# Designing a minibinder for a DUF2258 domain-containing protein

Target, a DUF2258 domain-containing protein: MKETFWESFMPLTQRFKISPTSKGAIFKLKRWFYLNFFTKISAEVKERNKQAWLELSRRLIDEINRRGASDKPARITLEYEKGANNEFTPLRATVELMEIKPLEVFTIELGKEERKVEEKTGEAEILKAQLSQLLKKAQELGISVEELIKRQS

Starting minibinder: SSEFEELLIFMFEFLIESVEVSGVSLEEALSALEQFIQAYENGEITPDELLVAFIRYLDEADDGSDDENQ

Modelled complex:
Amino acid sequence: MKETFWESFMPLTQRFKISPTSKGAIFKLKRWFYLNFFTKISAEVKERNKQAWLELSRRLIDEINRRGASDKPARITLEYEKGANNEFTPLRATVELMEIKPLEVFTIELGKEERKVEEKTGEAEILKAQLSQLLKKAQELGISVEELIKRQS
Amino acid sequence: SSEFEELLIFMFEFLIESVEVSGVSLEEALSALEQFIQAYENGEITPDELLVAFIRYLDEADDGSDDENQ
């Protein structure tokens, strides 16, 4: 007579990954709801599930807005029941609000600059020769390179 | 029909939200949506299947979808 009695009474848990924003966390929950509780069910159950989702969503948005936290990183864990006809009943939503700060910034150079270096080297060699000629001329005339640069400013 | 227009509006709202909060490519998402709409117009899928297929696309395009099965 009672086919999945224990499964009907045991709360289920959906734990989402951390999202960079609370808006993103709620959107992950929204996608999960529509993927699991919106199709292949009677129109009555679909409407019931949509209303349960809208109430859950409204409460989450209200609480996040009250905390001024819509742009804060967040993780949502939802406890819910799934009825025999795929009825969705949310029981408890837990929101972890976080801050993300970098620990360290470092850079690895992996680029291939062969064509850039070749073209850059050609241009750089020309500029280098011009600069050397200018510096040599300045030294011959007794002009300070630092003073020459300042006067051109 | 009015019912399909409401579905299309709902899917566009989903698309806009996905671009805003997940950074999904607008151009790629529109192309995917056009393909799913074409399948619906060809009679290959139902309106509910169209919606789910599109939401699944958006979910898979978001980097975090693979770790949500528990």
């Amino acid at each position: 007579m009672k086919e999945t009695f224990w499964e009907s009474f045991m709360p289920l848990t959906q734990r989402f990954k951390i999202s960079p924003t609370s808006k993103g966390a709620i959107f992950k929950l929204k996608r999960w709801f529509y993927l699991n509780f919106f199709t292949k069910i009677s129109a009555e159950v679909k409407e019931r599930n949509k209303q349960a989702w809208l109430e859950l969503s409204r409460r989450l948005i209200d609480e996040i807005n009250r905390r001024g936290a819509s742009d804060k990183p967040a993780r949502i864990t939802l406890e819910y029941e799934k009825g025999a006809n795929n009825e969705f009943t949310p029981l408890r939503a837990t929101v972890e609000l976080m801050e993300i700060k970098p620990l360290e910034v470092f850079t690895i150079e992996l680029g291939k600059e062969e064509r850039k270096v070749e073209e850059k080297t050609g241009e750089a060699e020309i500029l280098k020769a011009q600069l050397s000629q200018l510096l040599k001329k300045a030294q011959e005339l007794g002009i300070s390179v630092e003073e020459l640069i300042k006067r051109q400013s | 029909s009015s019912e399909f227009e409401e579905l299309l509006i709902f899917m566009f709202e989903f698309l806009i939200e996905s671009v805003e909060v997940s950074g999904v490519s607008l151009e790629e998402a529109l192309s995917a949506l056009e393909q799913f709409i074409q399948a619906y117009e060809n009679g290959e899928i139902t309106p509910d299947e169209l919606l789910v297929a599109f939401i699944r696309y958006l979910d898979e395009a978001d980097d975090g979808s693979d770790d949500e099965n528990q």

All structures and changes in binding described here are computed predictions, not laboratory measurements.

## Binder helices 1 and 3

The first design combines E17I and I55E, and predicted affinity falls sharply from that of the starting design, which remains the running best. Originally, E17 in binder helix 1 rests on target F27 and forms a salt bridge with target K30, while I55 in helix 3 lies against target R31, Y34 and L35. The variant has no reliable placement on the target. Losing a charge pair and putting a carboxylate into a largely nonpolar contact could both contribute.

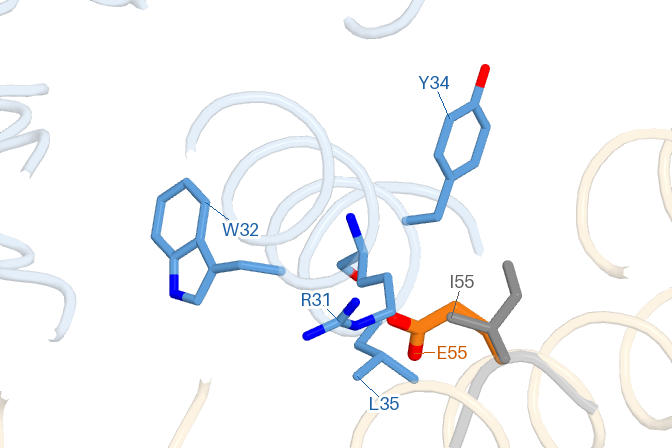
I55E overlaid on the earlier pose, with the old side chain in gray, the new one in orange, and target R31, W32, Y34 and L35 in blue. These views use one predicted model apiece and draw its polar contacts as dashes; the text counts only contacts that most of the models share.

The next design pairs I55M with R56W, and the predicted effect on binding is strongly unfavorable. Binder M55 keeps only target L35 among the isoleucine's partners, and W56 merely grazes that leucine, against which the arginine sits firmly. The binder shifts: its F14 gains target R31, but its L51 leaves target F38, and the salt bridges from binder E20 and D48 to target K23 and K46 break. The new side chains may fit this surface poorly despite being hydrophobic.

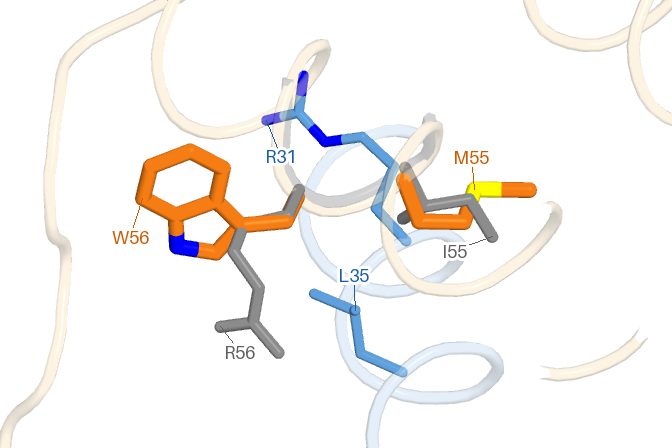
I55M and R56W beside target R31 and L35, with the old binder overlaid on the new pose.

F10Y and V52I come next, and predicted affinity improves. In helix 1, binder Y10 keeps the phenylalanine's contact with target Y34, adds target F38 and hydrogen-bonds to target K50. In helix 3, the larger I52 reaches target L35 as well as T39. Elsewhere, binder F14 gains target R31, and binder D48 trades its salt bridge with target K46 for a hydrogen bond to the target's K40 backbone, while binder E20 and V21 lose target K23 and G24, respectively. Either replacement could supply the gain, and both enter the running best.

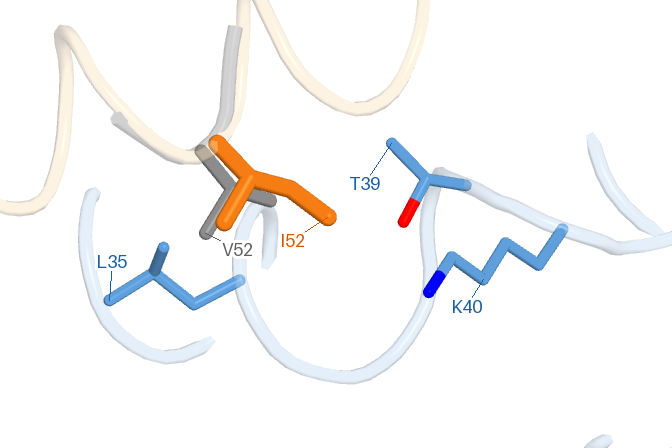
V52I beside target L35, T39 and K40, with the old binder overlaid on the new pose.

With E17P and L30A in place, predicted binding is far weaker than for the running best. No dependable complex emerges. Proline cannot reproduce the salt bridge from binder E17 to target K30 and, lacking an amide hydrogen, probably disturbs helix 1. Binder L30, in helix 2, has no regular target partner, though shortening it could affect the fold.

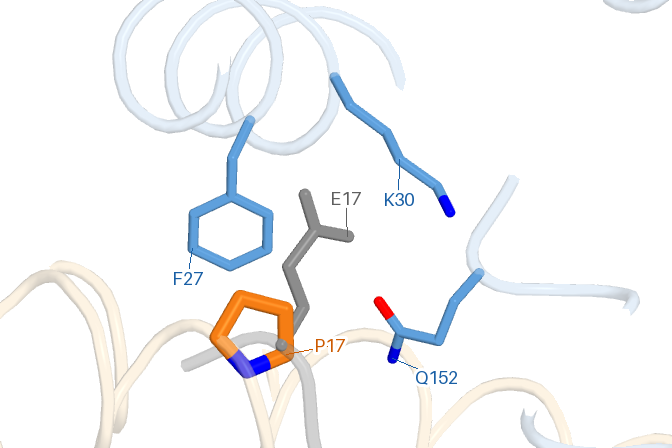
E17P beside target F27, K30 and Q152.

Following F14H and G64Q, the binder is predicted to bind much more weakly. Its position on the target becomes uncertain. In the running best, the ring of binder F14 sits among target F27, K30, R31 and Y34, whereas binder G64 lies in a loop without lasting contacts. Aromatic rings and the aliphatic stems of basic residues plausibly suit phenylalanine better than the smaller, more polar histidine.

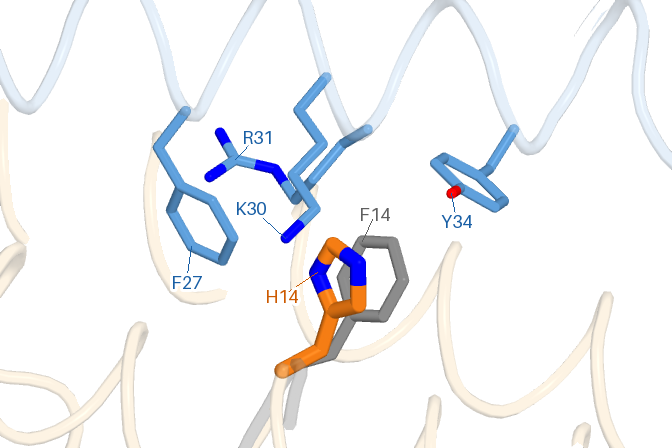
F14H overlaid on the earlier pose, among target F27, K30, R31 and Y34.

For L58F with S65E, computed binding is far lower. Beforehand, binder L58 in helix 3 only brushes target R31, and the loop residue S65 only brushes target K17; afterward, the binder cannot be placed with confidence. Such marginal contacts do not explain so large a loss.

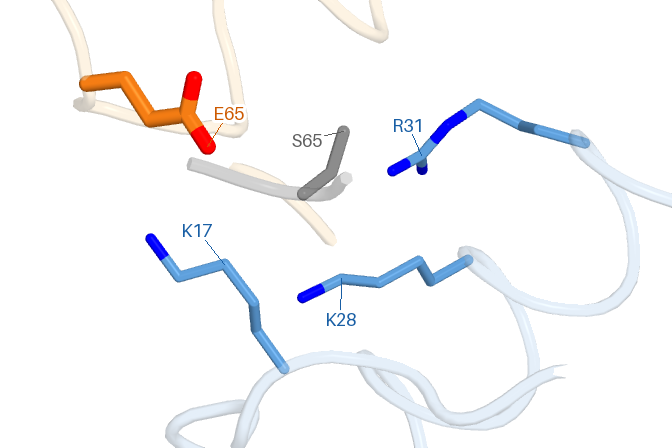
S65E overlaid on the earlier pose, near target K17, K28 and R31.

## Along binder helix 1

After E13Y and F14E, predicted affinity decreases steeply relative to the running best. No trustworthy pose remains. Binder E13 has no stable target contact to lose, but F14E puts a charge where a ring fills the space between target F27 and Y34. That seems the likelier cause, although the design does not separate the replacements.

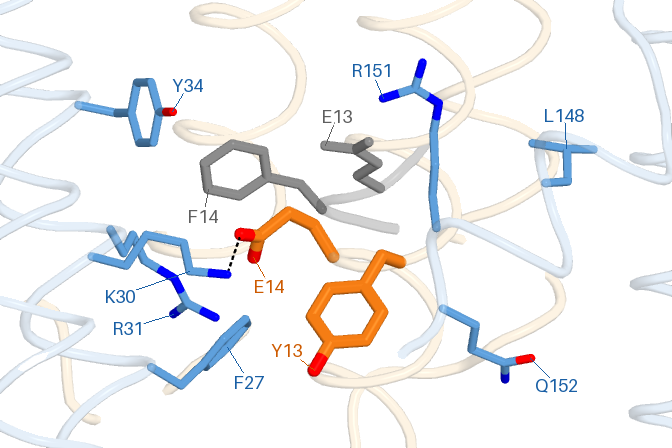
F14E and E13Y with target F27, K30, R31, Y34, L148, R151 and Q152.

The effect of Y10W with E20Q is predicted to be unfavorable for binding. Binder W10 still lies against target Y34 and F38 but lacks the tyrosine's hydrogen bond to target K50, and binder D48 loses its bond to the target's K40 backbone. Binder Q20 skims target L127, where the glutamate has no steady partner. This suggests that the tyrosine hydroxyl offers more than a larger ring does.

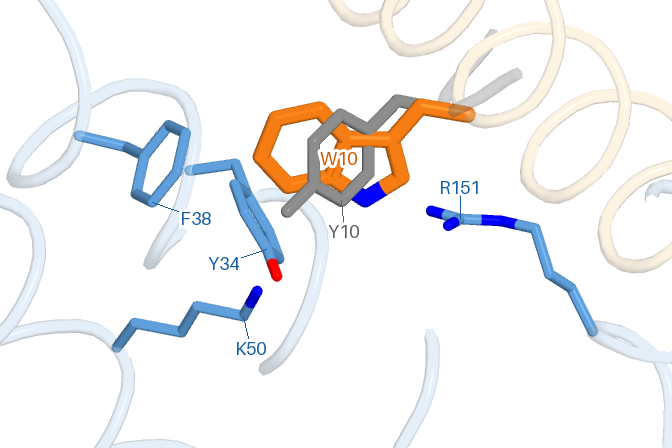
Y10W beside target Y34, F38, K50 and R151.

E13M and L58F come next, and predicted affinity worsens greatly. Binder M13 gains contacts with target K30 and Q152, while F58, like the leucine, hardly reaches target R31. The contacts leave the loss unexplained, and show that added packing need not mean a better design.

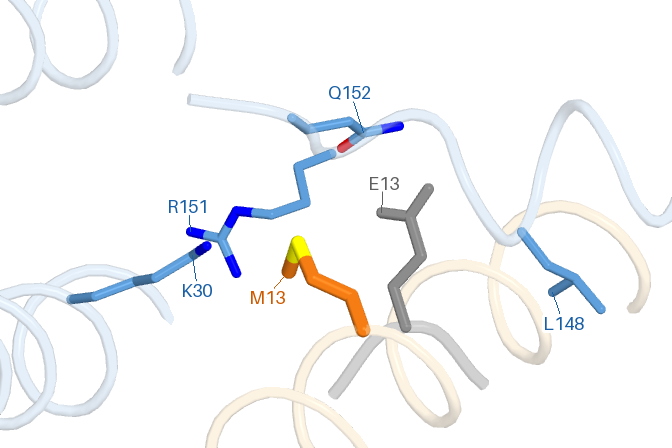
E13M beside target K30, L148, R151 and Q152.

## Binder helices 1 and 2 and the target's C-terminal region

With E6D and L30M in place, predicted binding is about the same as for the running best. Neither original residue engages the target consistently. Binder D6 now grazes target R151, and M30 settles against target L134 and K137. These contacts bring no evident net benefit, and neither replacement is carried forward.

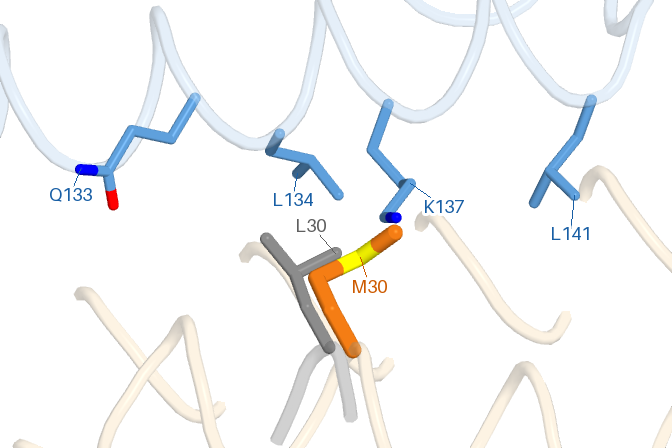
L30M beside target Q133, L134, K137 and L141.

Following L30F and E34P, the binder is expected to bind more weakly. Neither helix 2 position holds a steady target contact before or after, yet the pose moves. Binder D48 exchanges its bond to the target's K40 backbone for a salt bridge with target K46, and binder D63 pairs with target K28. An indirect effect, perhaps proline distorting the helix, is plausible.

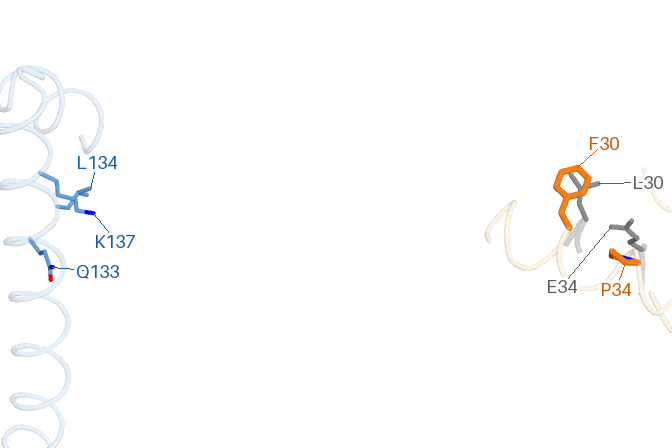
L30F and E34P near target Q133, L134 and K137.

For F12Q with L58M, predicted binding is much lower. Binder position 12 has no persistent target contact with either side chain, and M58 stays at the fringe of target R31, as the leucine does. The interface offers no clear explanation; the binder's own packing may suffer.

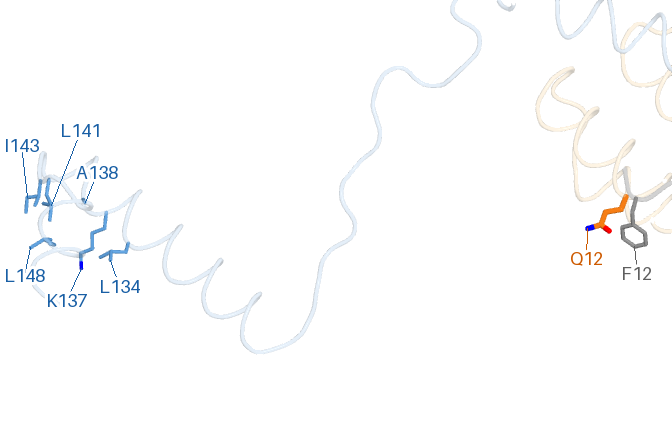
F12Q near target L134, K137, A138, L141, I143 and L148.

After E13D and S18A, predicted affinity increases over the running best. Binder D13 forms a salt bridge with target K30 that the longer glutamate does not, and A18 retains the serine's contact with target F27. Aspartate may place its charge better, while alanine favors a helix and suits an aromatic neighbor. Their shares cannot be separated, and both are carried forward.

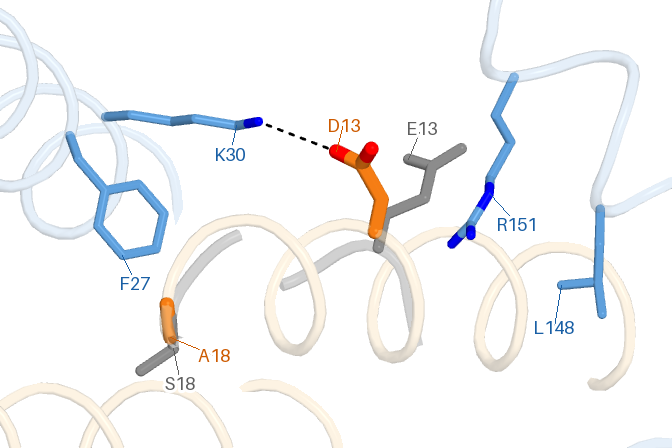
E13D and S18A with target F27, K30, L148 and R151.

The effect of M11A with L26F is predicted to be favorable for binding. Binder position 11 has no regular target partner before or after. In helix 2, F26 keeps the leucine's contact with target Q130 and extends to Q133, plausibly because a flat ring offers the glutamines more surface. Helix 1 gains too: binder I9 meets target I143, F12 meets target A138, and D13 hydrogen-bonds to target Q152. Both replacements join the running best.

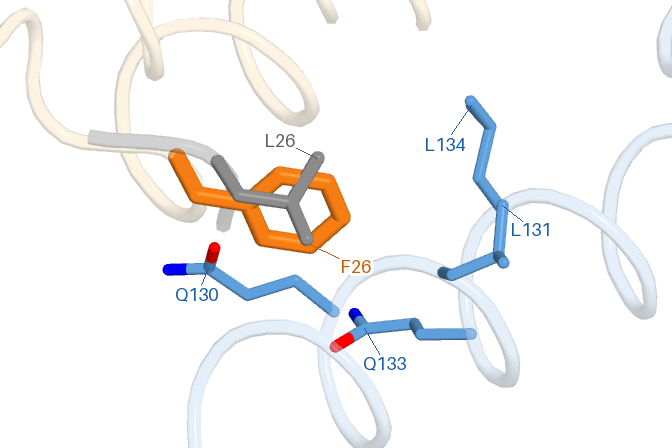
L26F beside target Q130, L131, Q133 and L134.

## Binder helix 3, the tail and helix 1

L51V and L58M come next, and predicted affinity worsens sharply. The shorter binder V51 no longer reaches target F38, while position 58 keeps only glancing contact with target F27 and R31. Farther away, binder I9 and F12 lose target I143, and I16 loses target L134. The missing F38 contact may matter, but every design that replaces binder L58 fares far worse, hinting at a structural role for that leucine.

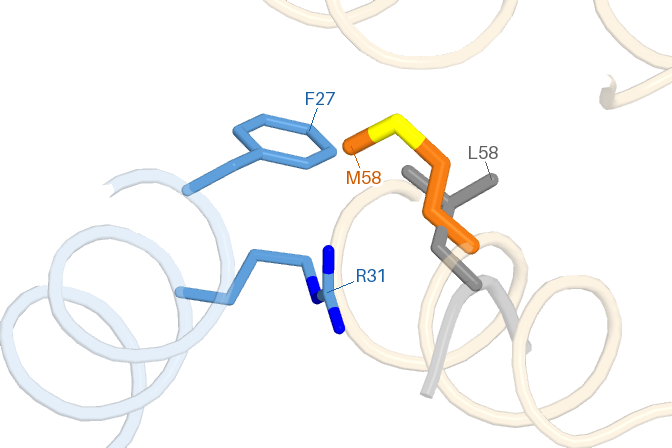
L58M beside target F27 and R31.

With L8W and D67Y in place, modelled binding is weaker than for the running best. Binder L8 touches target L141 and I143, whereas W8 keeps only I143. In the tail, Y67 lies against target I18, S19, P20 and I100, where the aspartate has no lasting partner. Meanwhile, binder I9 trades target I143 for L148, I16 loses target Q152, and E5 approaches the like-charged target E147. Disruption along helix 1 may outweigh anything the tail adds.

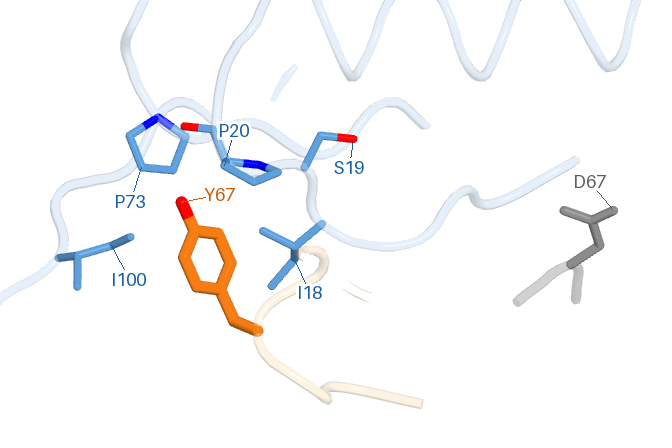
D67Y near target I18, S19, P20, P73 and I100, with the old binder overlaid on the new pose.

Following D48Y and D67F, the binder is predicted to bind more weakly. Binder F67 finds the same target patch as Y67. Binder Y48 keeps target T39 and hydrogen-bonds to target K46, but gives up the aspartate's packing and backbone bond with target K40. Binder V21 gains target G24, D62 and D63 form salt bridges with target K28 and K17, respectively, and I16 again loses target Q152. The cost may lie in releasing target K40, in engaging the tail, or in both.

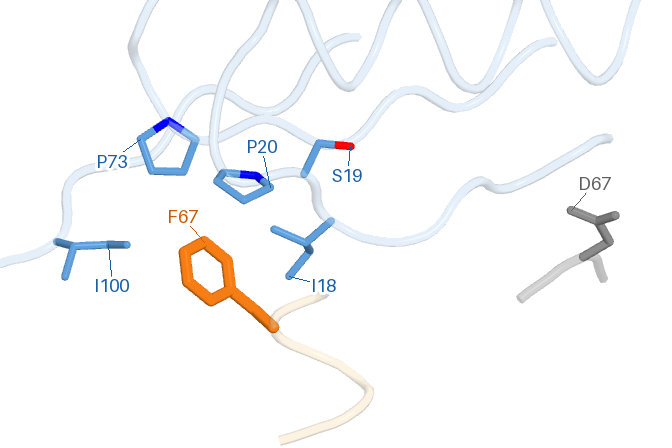
D67F near target I18, S19, P20, P73 and I100, with the old binder overlaid on the new pose.

For F14D with E17D, computed binding is far lower. The complex has no reliable geometry. Aspartate cannot supply the broad nonpolar surface that binder F14 presents to target F27, K30, R31 and Y34. Binder D17 keeps its charge but may be too short to both rest on target F27 and pair with K30.

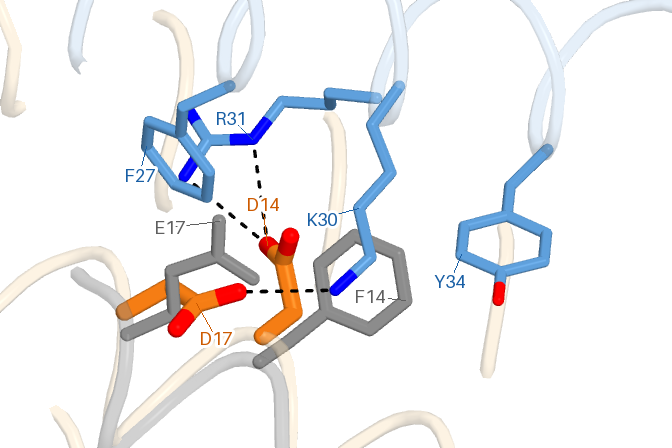
F14D and E17D among target F27, K30, R31 and Y34.

## The whole interface

The best design overall carries F10Y, M11A, E13D, S18A, L26F and V52I. Its modelled interface is confident, and it is predicted to bind far better than the starting design.

Its sequence: SSEFEELLIYAFDFLIEAVEVSGVSFEEALSALEQFIQAYENGEITPDELLIAFIRYLDEADDGSDDENQ

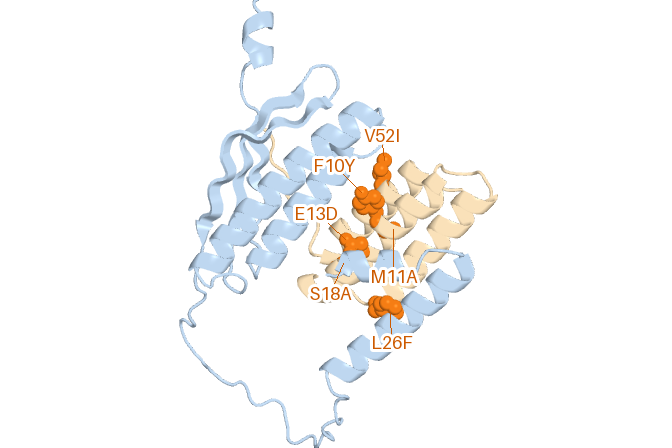
The whole final complex, with the target in pale blue, the binder in pale orange and the side chains that differ from the start as orange spheres.

The predictions favor a nonpolar center against the target surface from F27 to F38. Binder F14 sits between target F27 and Y34, Y10 combines ring packing with a hydrogen bond to target K50, and the small A18 meets target F27. From helix 3, the branched L51, I52 and I55 together cover target R31, L35, F38 and T39. Acidic side chains border this center: binder E17 pairs with target K30, D59 and D62 with target R31, and E49 with target K40, whose backbone bonds to binder D48.

Against the target's C-terminal region, the predictions favor hydrophobic binder residues at 8, 9, 12 and 16 around target L134, L141 and I143, a short acid at 13 near target Q152, and an aromatic ring at 26 beside target Q130 and Q133.

Because the replacements come in pairs, each single-position preference is an inference. With that limit, the predictions argue against polar or charged residues at binder position 14, proline within the helices, and replacing binder D48, L51, I55 or even the lightly engaged L58. Aromatic residues at binder position 67 add contacts, but only in designs predicted to bind more weakly. The favored designs keep the central packing intact and extend it with modest changes in side-chain size and polarity.